The target was the organic hydroperoxide resistance transcriptional regulator, a bacterial protein that controls a defense against peroxides. The site covered its first helix, helices and loops in the middle of the chain, and its C-terminal end. The binder was an 88-residue minibinder with two helices joined by a loop.

Target sequence: MEERVHLMDELNETLVEFFDRFTSWESSVVESENMKISDAHAIEILGHYGRMNMKELAGRLGITTGTTTVAVDRLERKGFARRVRAEHDRRSYIIELTEEGTLAYEEHHRHHLNLASEIASILGEEDTQAFISILQKINEHI

Starting binder: LSEIQRAELRQLLRFFDFMLRSLRRQIREIVEEAAEEAAASGDEDSGNGGLTDDDFHEIQFLVEGTLHLQSRLLNAFIRRVRAEEAAQ

Folding the sequences together gives this model.
């Protein structure tokens, strides 16, 4: 129906505006940290989920293992991450944050919590909970 | 596809177009920053426009992430269409 098409147009316009603002915010955060966006994403995943193998990290990043390997190599060069051999499979590696990498994660994550706090302040408690539920539903299906 | 489903697909494709324009802007920023750094250091004749290996890999990261997300969004749409048709 035409009303559903109009709703989809409004949804699309709203998503575009939010995405532009979020990516601008994210770019400014990583610039202030002297990092690349790929560095920050990898650090956030490793800090949030803990250490993991390369395939798991690539899957969470939404990129290939080849591209993930380059990002991990860069993090190792910067002293933020290291490869360690898995305890029960010495042929495989686990990627983990170093002490410096954990500090970088905490700094980066604080910026995310600050943004979340601003959003929660705008929405109020009830709408924040609804927003979380809506985002969880979307993330489970995409 | 129903007429409503066709309209939803067209909106998804418009969002894909936006995502590609955003990706192009991000890549342009990387390329322009590299060129500015090369000019400031006198390396304008490097042949790569000042792009480092890290710059190329960052571009690859952005491209792969964008295409992956578009694939997931399309697959989600296809799943919804199949569920709606099964419910009829």
């Amino acid at each position: 129906m035409e009303e559903r098409v109009h709703l989809m147009d409004e949804l699309n316009e709203t998503l575009v505006e939010f995405f532009d603002r979020f990516t601008s915010w994210e770019s400014s955060v990583v610039e202030s940290e002297n990092m690349k966006i790929s560095d920050a994403h990898a650090i956030e995943i490793l800090g949030h989920y803990g250490r993991m193998n390369m395939k798991e990290l690539a899957g969470r990043l939404g990129i290939t293992t080849g591209t993930t390997t380059v990002a991990v190599d860069r993090l190792e060069r910067k002293g933020f991450a290291r490869r360690v051999r898995a305890e029960h499979d010495r042929r495989s590696y686990i990627i983990e944050l170093t002490e410096e990498g954990t500090l970088a994660y905490e700094e980066h994550h604080r910026h995310h919590l600050n943004l979340a706090s601003e959003i929660a302040s705008i929405l109020g408690e009830e709408d924040t909970q609804a927003f979380i539920s809506i985002l969880q539903k979307i993330n489970e299906h995409i | 596809l129903s007429e409503i489903q066709r309209a939803e697909l067209r909106q998804l494709l418009r969002f894909f177009d936006f995502m590609l324009r955003s990706l192009r802007r991000q890549i342009r920023e990387i390329v322009e920053e590299a060129a500015e750094e090369a000019a400031a250091s006198g390396d304008e004749d490097s042949g790569n426009g000042g792009l480092t290996d890290d710059d190329f890999h960052e571009i690859q990261f952005l491209v792969e992430g964008t295409l992956h997300l578009q694939s997931r969004l399309l697959n989600a749409f296809i799943r919804r269409v199949r569920a709606e048709e099964a419910a009829q």

Every structure and outcome here was computed, and none was measured in a laboratory.

## Mutant 1: Gln11Ala and Gly65His

With Gln11Ala and Gly65His, the binder was predicted to bind about as well as the starting design, which was kept. In helix 1, Gln11 had rested against target Met8 and Asp9 and hydrogen-bonded to Asp9; alanine only grazed target Asn12. In helix 2, His65 added a hydrogen bond to the backbone of target Leu61. Loss and gain may have cancelled.

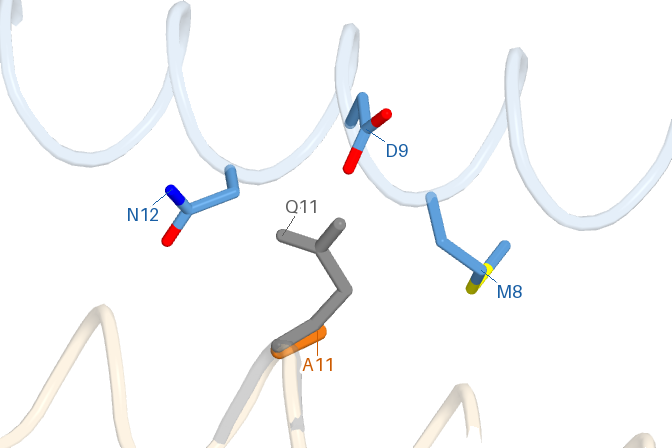
Gln11Ala beside target Met8, Asp9 and Asn12, with the old side chain gray, the new one orange and target residues blue. In every panel, a dashed line is a polar contact in that particular model; only those that persist from model to model count as bonds in the text.

## Mutant 2: Phe18Leu, Asp54Trp and Glu58Gly

Taken together, Phe18Leu, Asp54Trp and Glu58Gly appeared to strongly disfavor predicted binding. No reliable pose emerged, leaving only the old contacts to reason from. Phe18 had lain against target Val16, Phe19 and Asp20. Asp54 had formed salt bridges with target Arg74 and Arg77, while Glu58 had paired with Arg74 and hydrogen-bonded to target Ser38 and the backbone of Ile37 and Ser38. Removing both acids from this basic patch was plausibly costly.

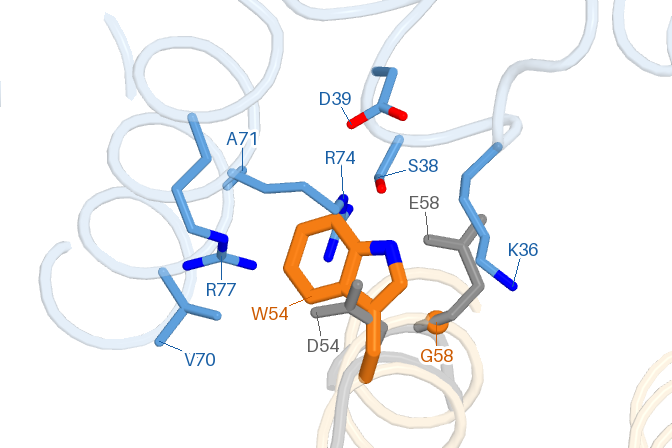
Asp54Trp and Glu58Gly laid onto the earlier pose, near target Lys36, Ser38, Arg74 and Arg77.

## Mutant 3: Ile4Leu

The Ile4Leu binder was a predicted hit comparable to the best design so far, and was not adopted. Near the start of helix 1, leucine leaned on target Arg4 just as its isomer had. Elsewhere, binder Glu58 lost its salt bridge to target Arg74, suggesting that this pairing was dispensable.

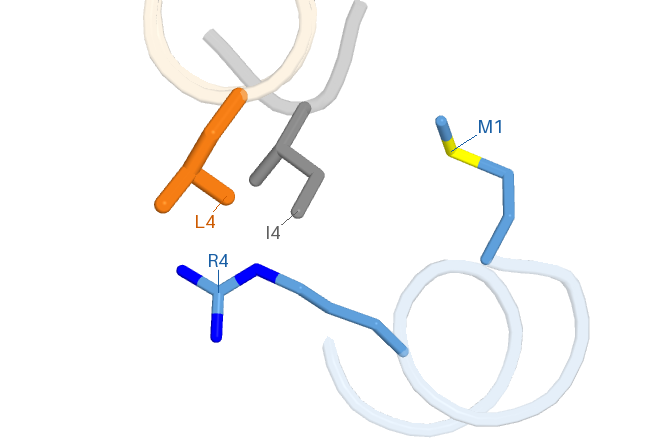
Ile4Leu beside target Met1 and Arg4.

## Mutant 4: Gln11Tyr, Asp54Tyr and Glu58Asn

Once Gln11Tyr, Asp54Tyr and Glu58Asn were made, the binder was expected to bind far worse. It could not be placed with confidence. Tyrosine brought bulk to where Gln11 had met target Met8 and Asp9, and neither helix 2 replacement could complement the charge of target Arg74 and Arg77. No swap could be blamed individually.

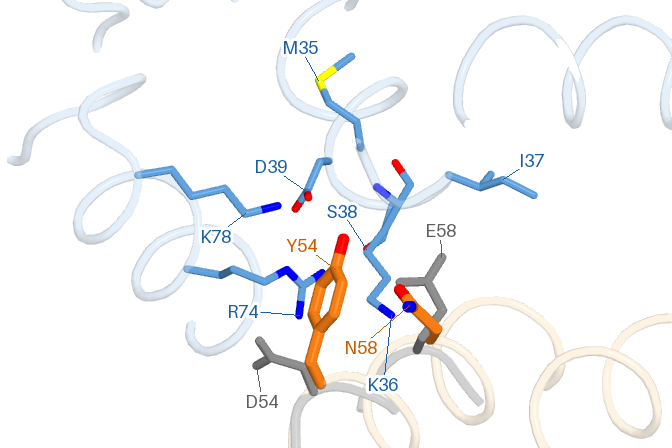
Asp54Tyr and Glu58Asn laid onto the earlier pose, near target Lys36, Ile37, Ser38 and Arg74.

## Mutant 5: Glu58Ile and Phe61Ser

As a pair, Glu58Ile and Phe61Ser appeared to weigh heavily against predicted binding. The modelled pose was uncertain. Isoleucine's side chain could not offer Glu58's hydrogen bonds around target Ser38. One helical turn away, Phe61 had nestled among target Ile37, Ser38, His41 and Ile63, a space that serine was probably too small to fill.

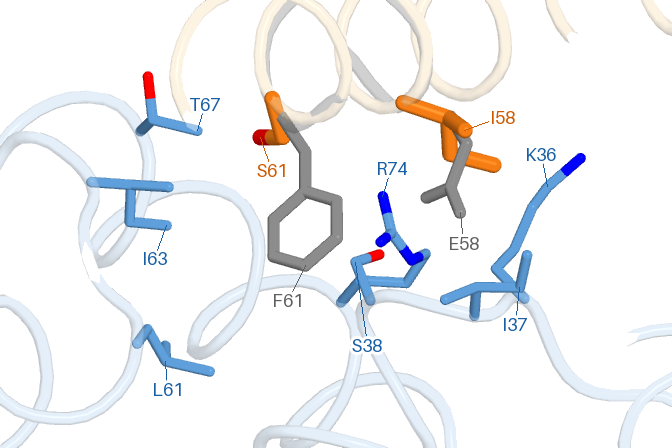
Glu58Ile and Phe61Ser laid onto the earlier pose, near target Ile37, Ser38, Ile63 and Arg74.

## Mutant 6: Gly65Leu

The Gly65Leu binder was a stronger predicted hit and became the best design so far. Glycine had only brushed target Gly62 and Ile63; leucine extended that light touch to His41 and Leu61. It may have covered a little more nonpolar surface, or steadied helix 2, since leucine favors helices much more than glycine does.

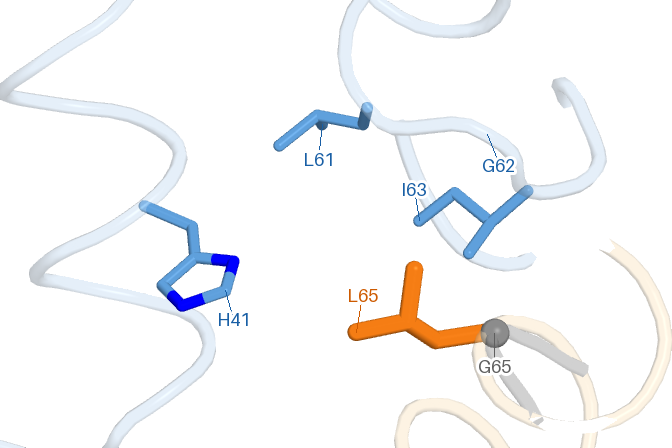
Gly65Leu beside target His41, Leu61, Gly62 and Ile63.

## Mutant 7: Arg25Val and Phe61Thr

With Arg25Val and Phe61Thr in place, the binder was predicted to bind much more weakly. No dependable pose was found. Valine could not keep the salt bridge from Arg25, in helix 1, to target Asp20, and threonine lacked the broad ring that had met target Ile37 and Ile63. Either loss could have contributed.

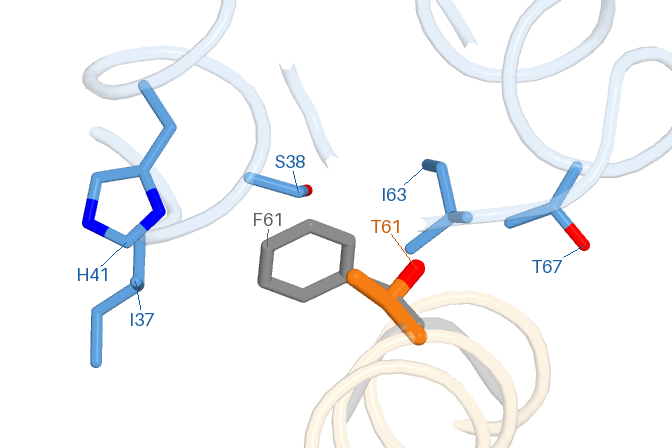
Phe61Thr beside target Ile37, Ser38, His41, Ile63 and Thr67.

## Mutant 8: Glu58Asp, Gln60Asn and Phe61Leu

In combination, Glu58Asp, Gln60Asn and Phe61Leu appeared highly unfavorable for predicted binding. The pose was again unresolved. Each swap kept its chemical class but shrank the side chain. Glu58 had reached target Ser38, Gln60 had hydrogen-bonded to target Thr67, and Phe61 had touched target Ile37 and His41, so this stretch of helix 2 probably needed reach and shape as well as suitable chemistry.

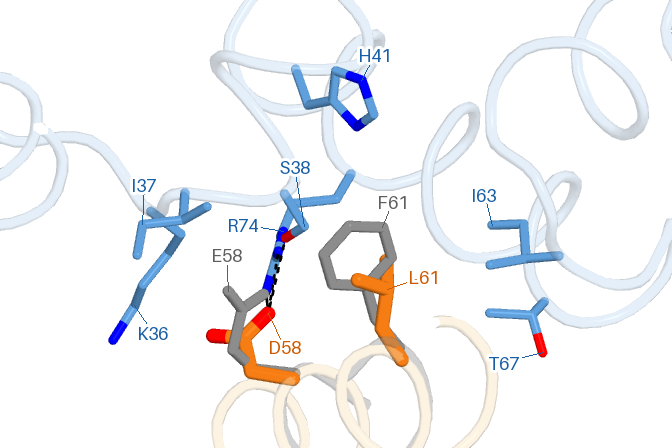
Glu58Asp and Phe61Leu near target Lys36, Ile37, Ser38, His41 and Ile63.

## Mutant 9: Phe15Ile, Phe18Met and Leu65Ser

The binder with Phe15Ile, Phe18Met and Leu65Ser was a far weaker predicted hit than the best design so far. Both rings had lain on target Val16 and Phe19. Ile15 made no lasting contact, Met18 retained only Val16, and Ser65 no longer reached target His41. Binder Phe61 and Ala76 also lost target Ile37 and Ile142, respectively, and binder Glu33 approached the like-charged target Glu31. Thinner nonpolar packing along both helices was a likely cause.

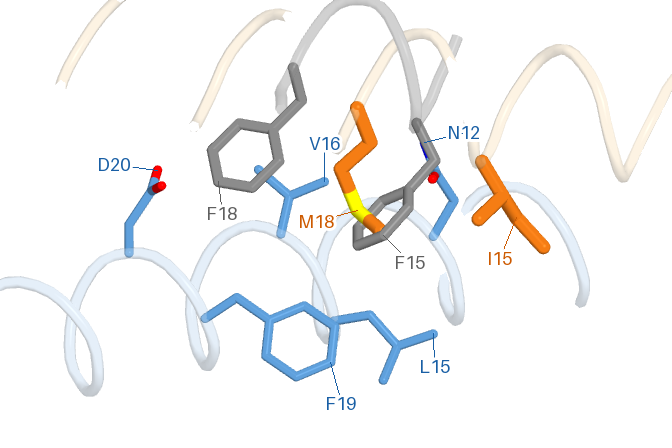
Phe15Ile and Phe18Met near target Leu15, Val16, Phe19 and Asp20.

## Mutant 10: Glu64Asp

When Glu64Asp was made, the binder was expected to bind worse. Glu64, in helix 2, had fitted against target Ile63, Thr64 and Thr67, hydrogen-bonding to both threonines and to the Thr64 backbone. Aspartate kept the side-chain bonds but lost the backbone bond and the packing on the threonines. With charge unchanged, its shorter reach was the likely problem.

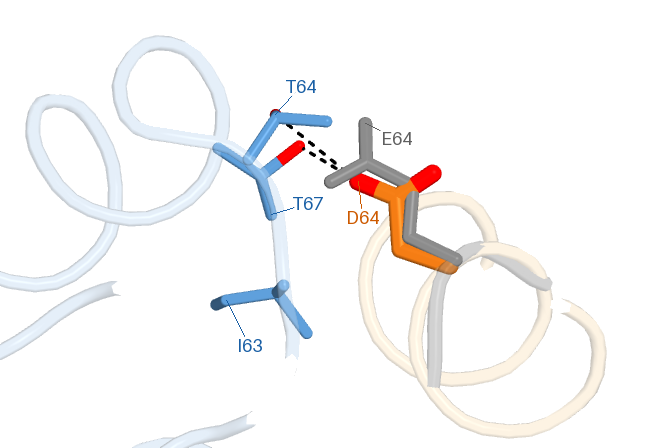
Glu64Asp beside target Ile63, Thr64 and Thr67.

## Mutant 11: Ile4Leu and His57Asn

Taken together, Ile4Leu and His57Asn appeared to favor predicted binding, and both entered the best design so far. Leu4 kept isoleucine's contacts with target Met1 and Arg4. In helix 2, His57 had simply rested on target Val70; asparagine preserved that contact and added hydrogen bonds to target Arg74 and the Thr67 backbone, although binder Glu8 and Glu58 lost their salt bridges. Because Ile4Leu alone had been neutral on an earlier design, Asn57 was the likelier source of the gain.

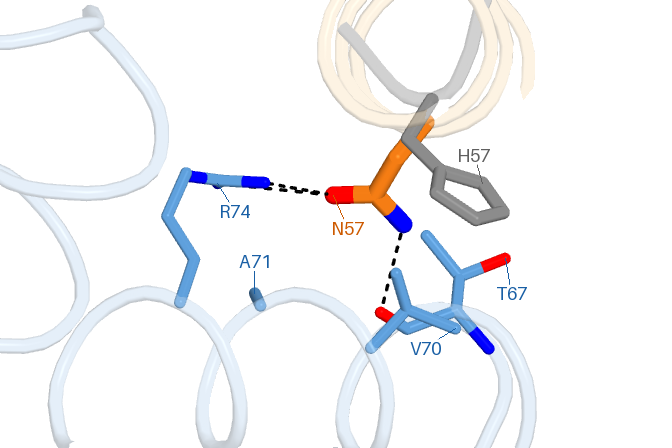
His57Asn beside target Thr67, Val70, Ala71 and Arg74.

## Mutant 12: Ala7Val, Arg14Lys and Arg80Gly

The binder with Ala7Val, Arg14Lys and Arg80Gly was a stronger predicted hit, and it became the best design so far. In helix 1, Ala7 had only skimmed target Val5 and Met8, whereas the larger valine settled against Val5. Lys14 preserved arginine's salt bridge to target Asp9. Position 80, in helix 2, made no persistent contact in either form. Closer packing may have helped, but no swap was tested alone.

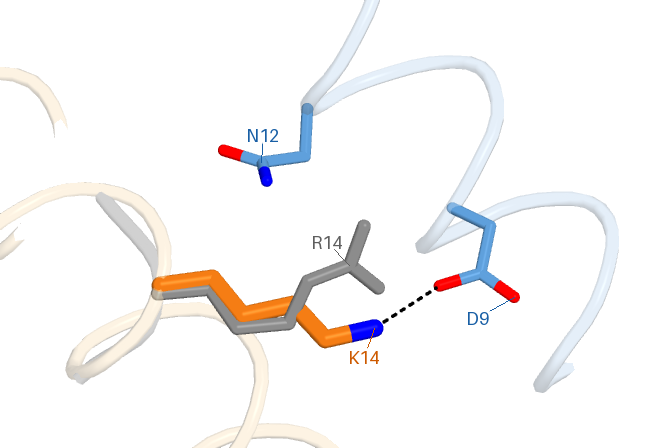
Arg14Lys beside target Asp9 and Asn12.

## Mutant 13: Phe18Lys, Asp54Tyr and Asp55Tyr

With Phe18Lys, Asp54Tyr and Asp55Tyr, the binder was predicted to bind far worse. It found no convincing pose. Lysine put a charge where a ring had covered target Val16 and Phe19. The neutral tyrosines could not replace the salt bridges from Asp54 to target Arg74 and Arg77, or from Asp55 to target Lys36. Both helices probably suffered.

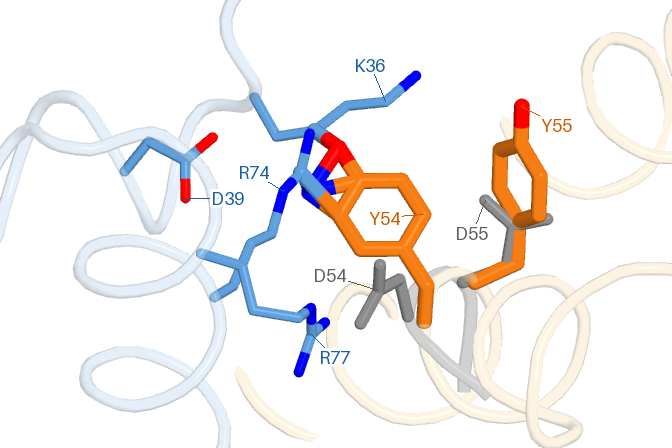
Asp54Tyr and Asp55Tyr near target Lys36, Asp39, Arg74 and Arg77.

## Mutant 14: Leu4Ser, Asn57Phe and Arg79Thr

As a set, Leu4Ser, Asn57Phe and Arg79Thr appeared to sharply disfavor predicted binding. Ser4 lost target Met1 and scarcely reached Arg4. Phe57 spread over target Thr67, Val70, Ala71 and Arg74 but gave up asparagine's hydrogen bonds, and binder Asp54 let go of Arg74. Late in helix 2, Thr79 lost arginine's bond to the backbone of target His141. The added packing apparently could not offset these losses.

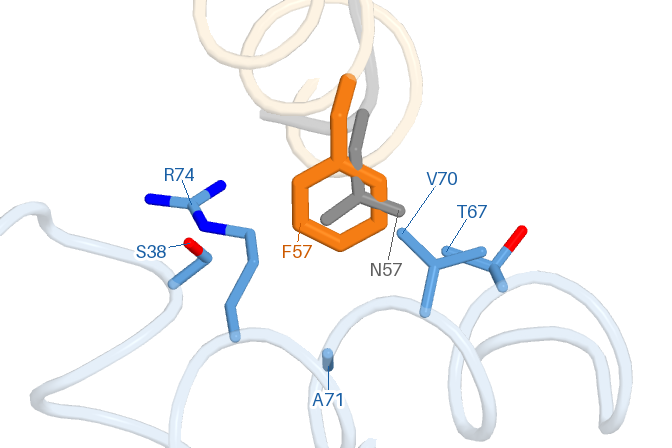
Asn57Phe beside target Ser38, Thr67, Val70, Ala71 and Arg74.

## Mutant 15: Ser41Ala

The Ser41Ala binder was a predicted hit on a par with the best design so far, which was retained. Neither residue at this helix 1 position held on to the target. Binder Val7 and Leu73 picked up contacts with target Met8 and Ile142, respectively, without evident benefit.

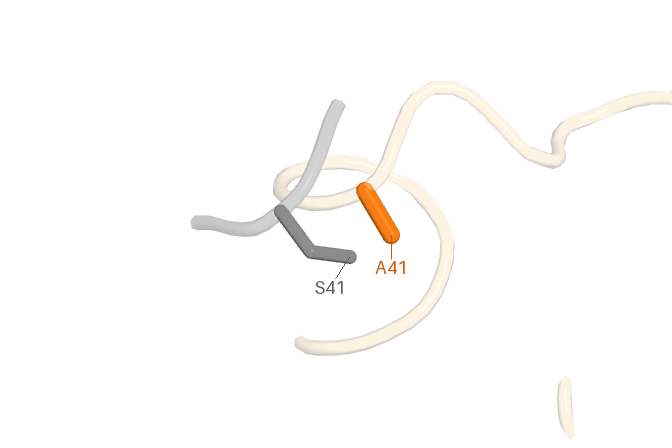
Ser41Ala, with no target residue close enough to be drawn.

## Mutant 16: Glu44Pro and Glu85Arg

After Glu44Pro and Glu85Arg were made, the binder was expected to bind worse. Neither position, in the loop and at the end of helix 2, had a steady target contact before or after. Binder Asn57 lost its bond to the target Thr67 backbone, while Glu58 regained target Arg74. The contacts did not clearly explain the decline.

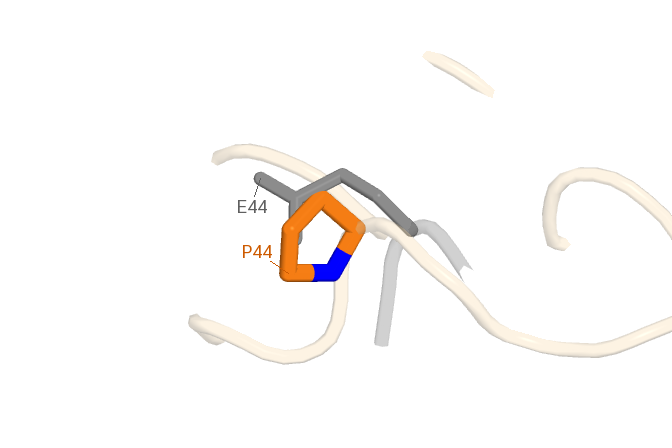
Glu44Pro, with no target residue near enough to be shown.

## Mutant 17: Phe61His

Taken on its own, Phe61His appeared to strongly disfavor predicted binding. Histidine kept target Ser38 and Ile63 but lost Ile37 and His41, and binder Asp54 lost its salt bridge to target Arg74. The smaller, more polar ring probably fitted this partly hydrophobic spot poorly. This lone swap supported the idea that losing Phe61 had hurt the serine, threonine and leucine mutants too.

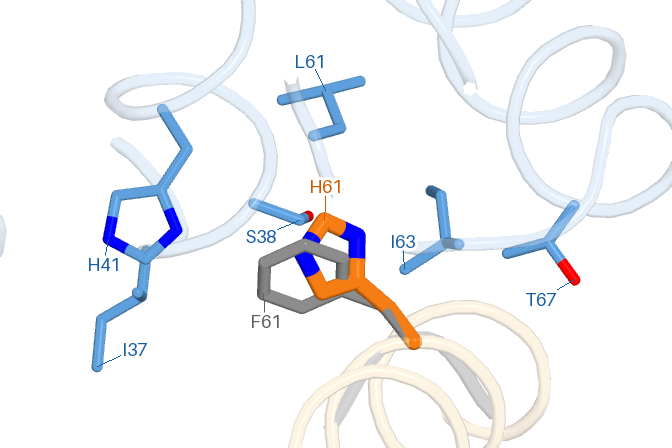
Phe61His among target Ile37, Ser38, His41, Leu61, Ile63 and Thr67.

## Mutant 18: Glu29Arg and Leu69Met

The binder with Glu29Arg and Leu69Met was a predicted hit comparable to the best design so far, and was not adopted. In helix 1, Arg29 formed a salt bridge with target Glu31 where glutamate had made no stable contact. Position 69, in helix 2, stayed disengaged. The new bridge may have added little because water competes for exposed charges.

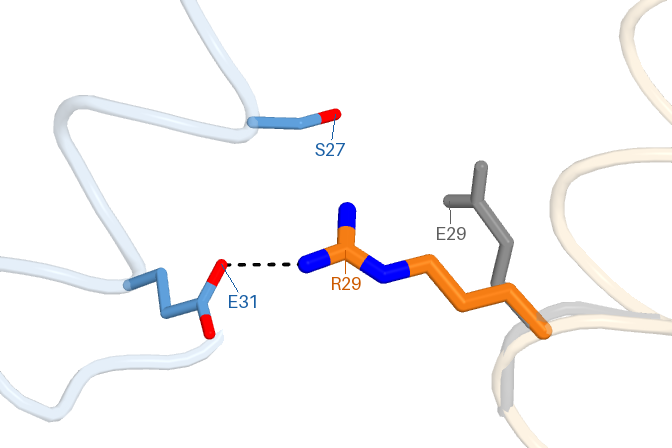
Glu29Arg beside target Ser27 and Glu31.

## What the target wanted from a binder

The best design overall was mutant 12, carrying Ile4Leu, Ala7Val, Arg14Lys, His57Asn, Gly65Leu and Arg80Gly. It was predicted to bind far better than the starting design, with a confidently modelled interface.

Final binder: LSELQRVELRQLLKFFDFMLRSLRRQIREIVEEAAEEAAASGDEDSGNGGLTDDDFNEIQFLVELTLHLQSRLLNAFIRGVRAEEAAQ

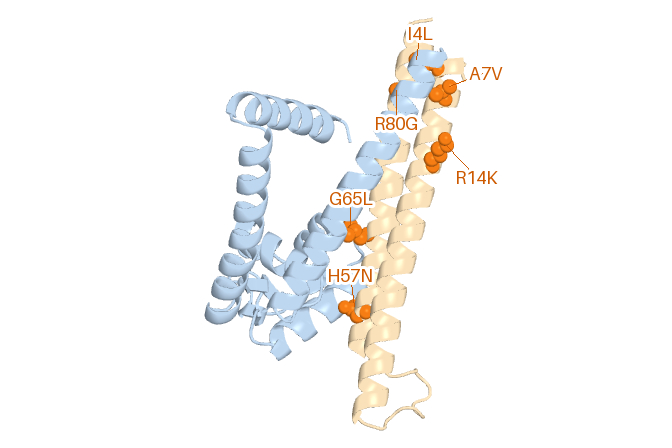
The final complex, with the target pale blue, the binder pale orange and side chains that differ from the start as orange spheres.

The clearest predicted preferences lay in binder helix 2: phenylalanine at 61 against target Ile37, His41 and Ile63, a full-length glutamate at 64 for the target threonines, and leucine over glycine at 65. Evidence from combined swaps also favored asparagine at 57, hydrogen-bonding to target Thr67 and Arg74, glutamate at 58 for target Ser38, and aspartates at 54 and 55 facing the basic patch.

In helix 1, also on combined evidence, the predictions favored aromatic rings at 15 and 18 over the patch around target Val16, nonpolar side chains at 4 and 7, and positive charges at 14 and 25 opposite target Asp9 and Asp20. They argued against shrinking the central side chains, making position 61 polar, removing the acids of helix 2, or assuming that an extra salt bridge or a swap away from the interface would help.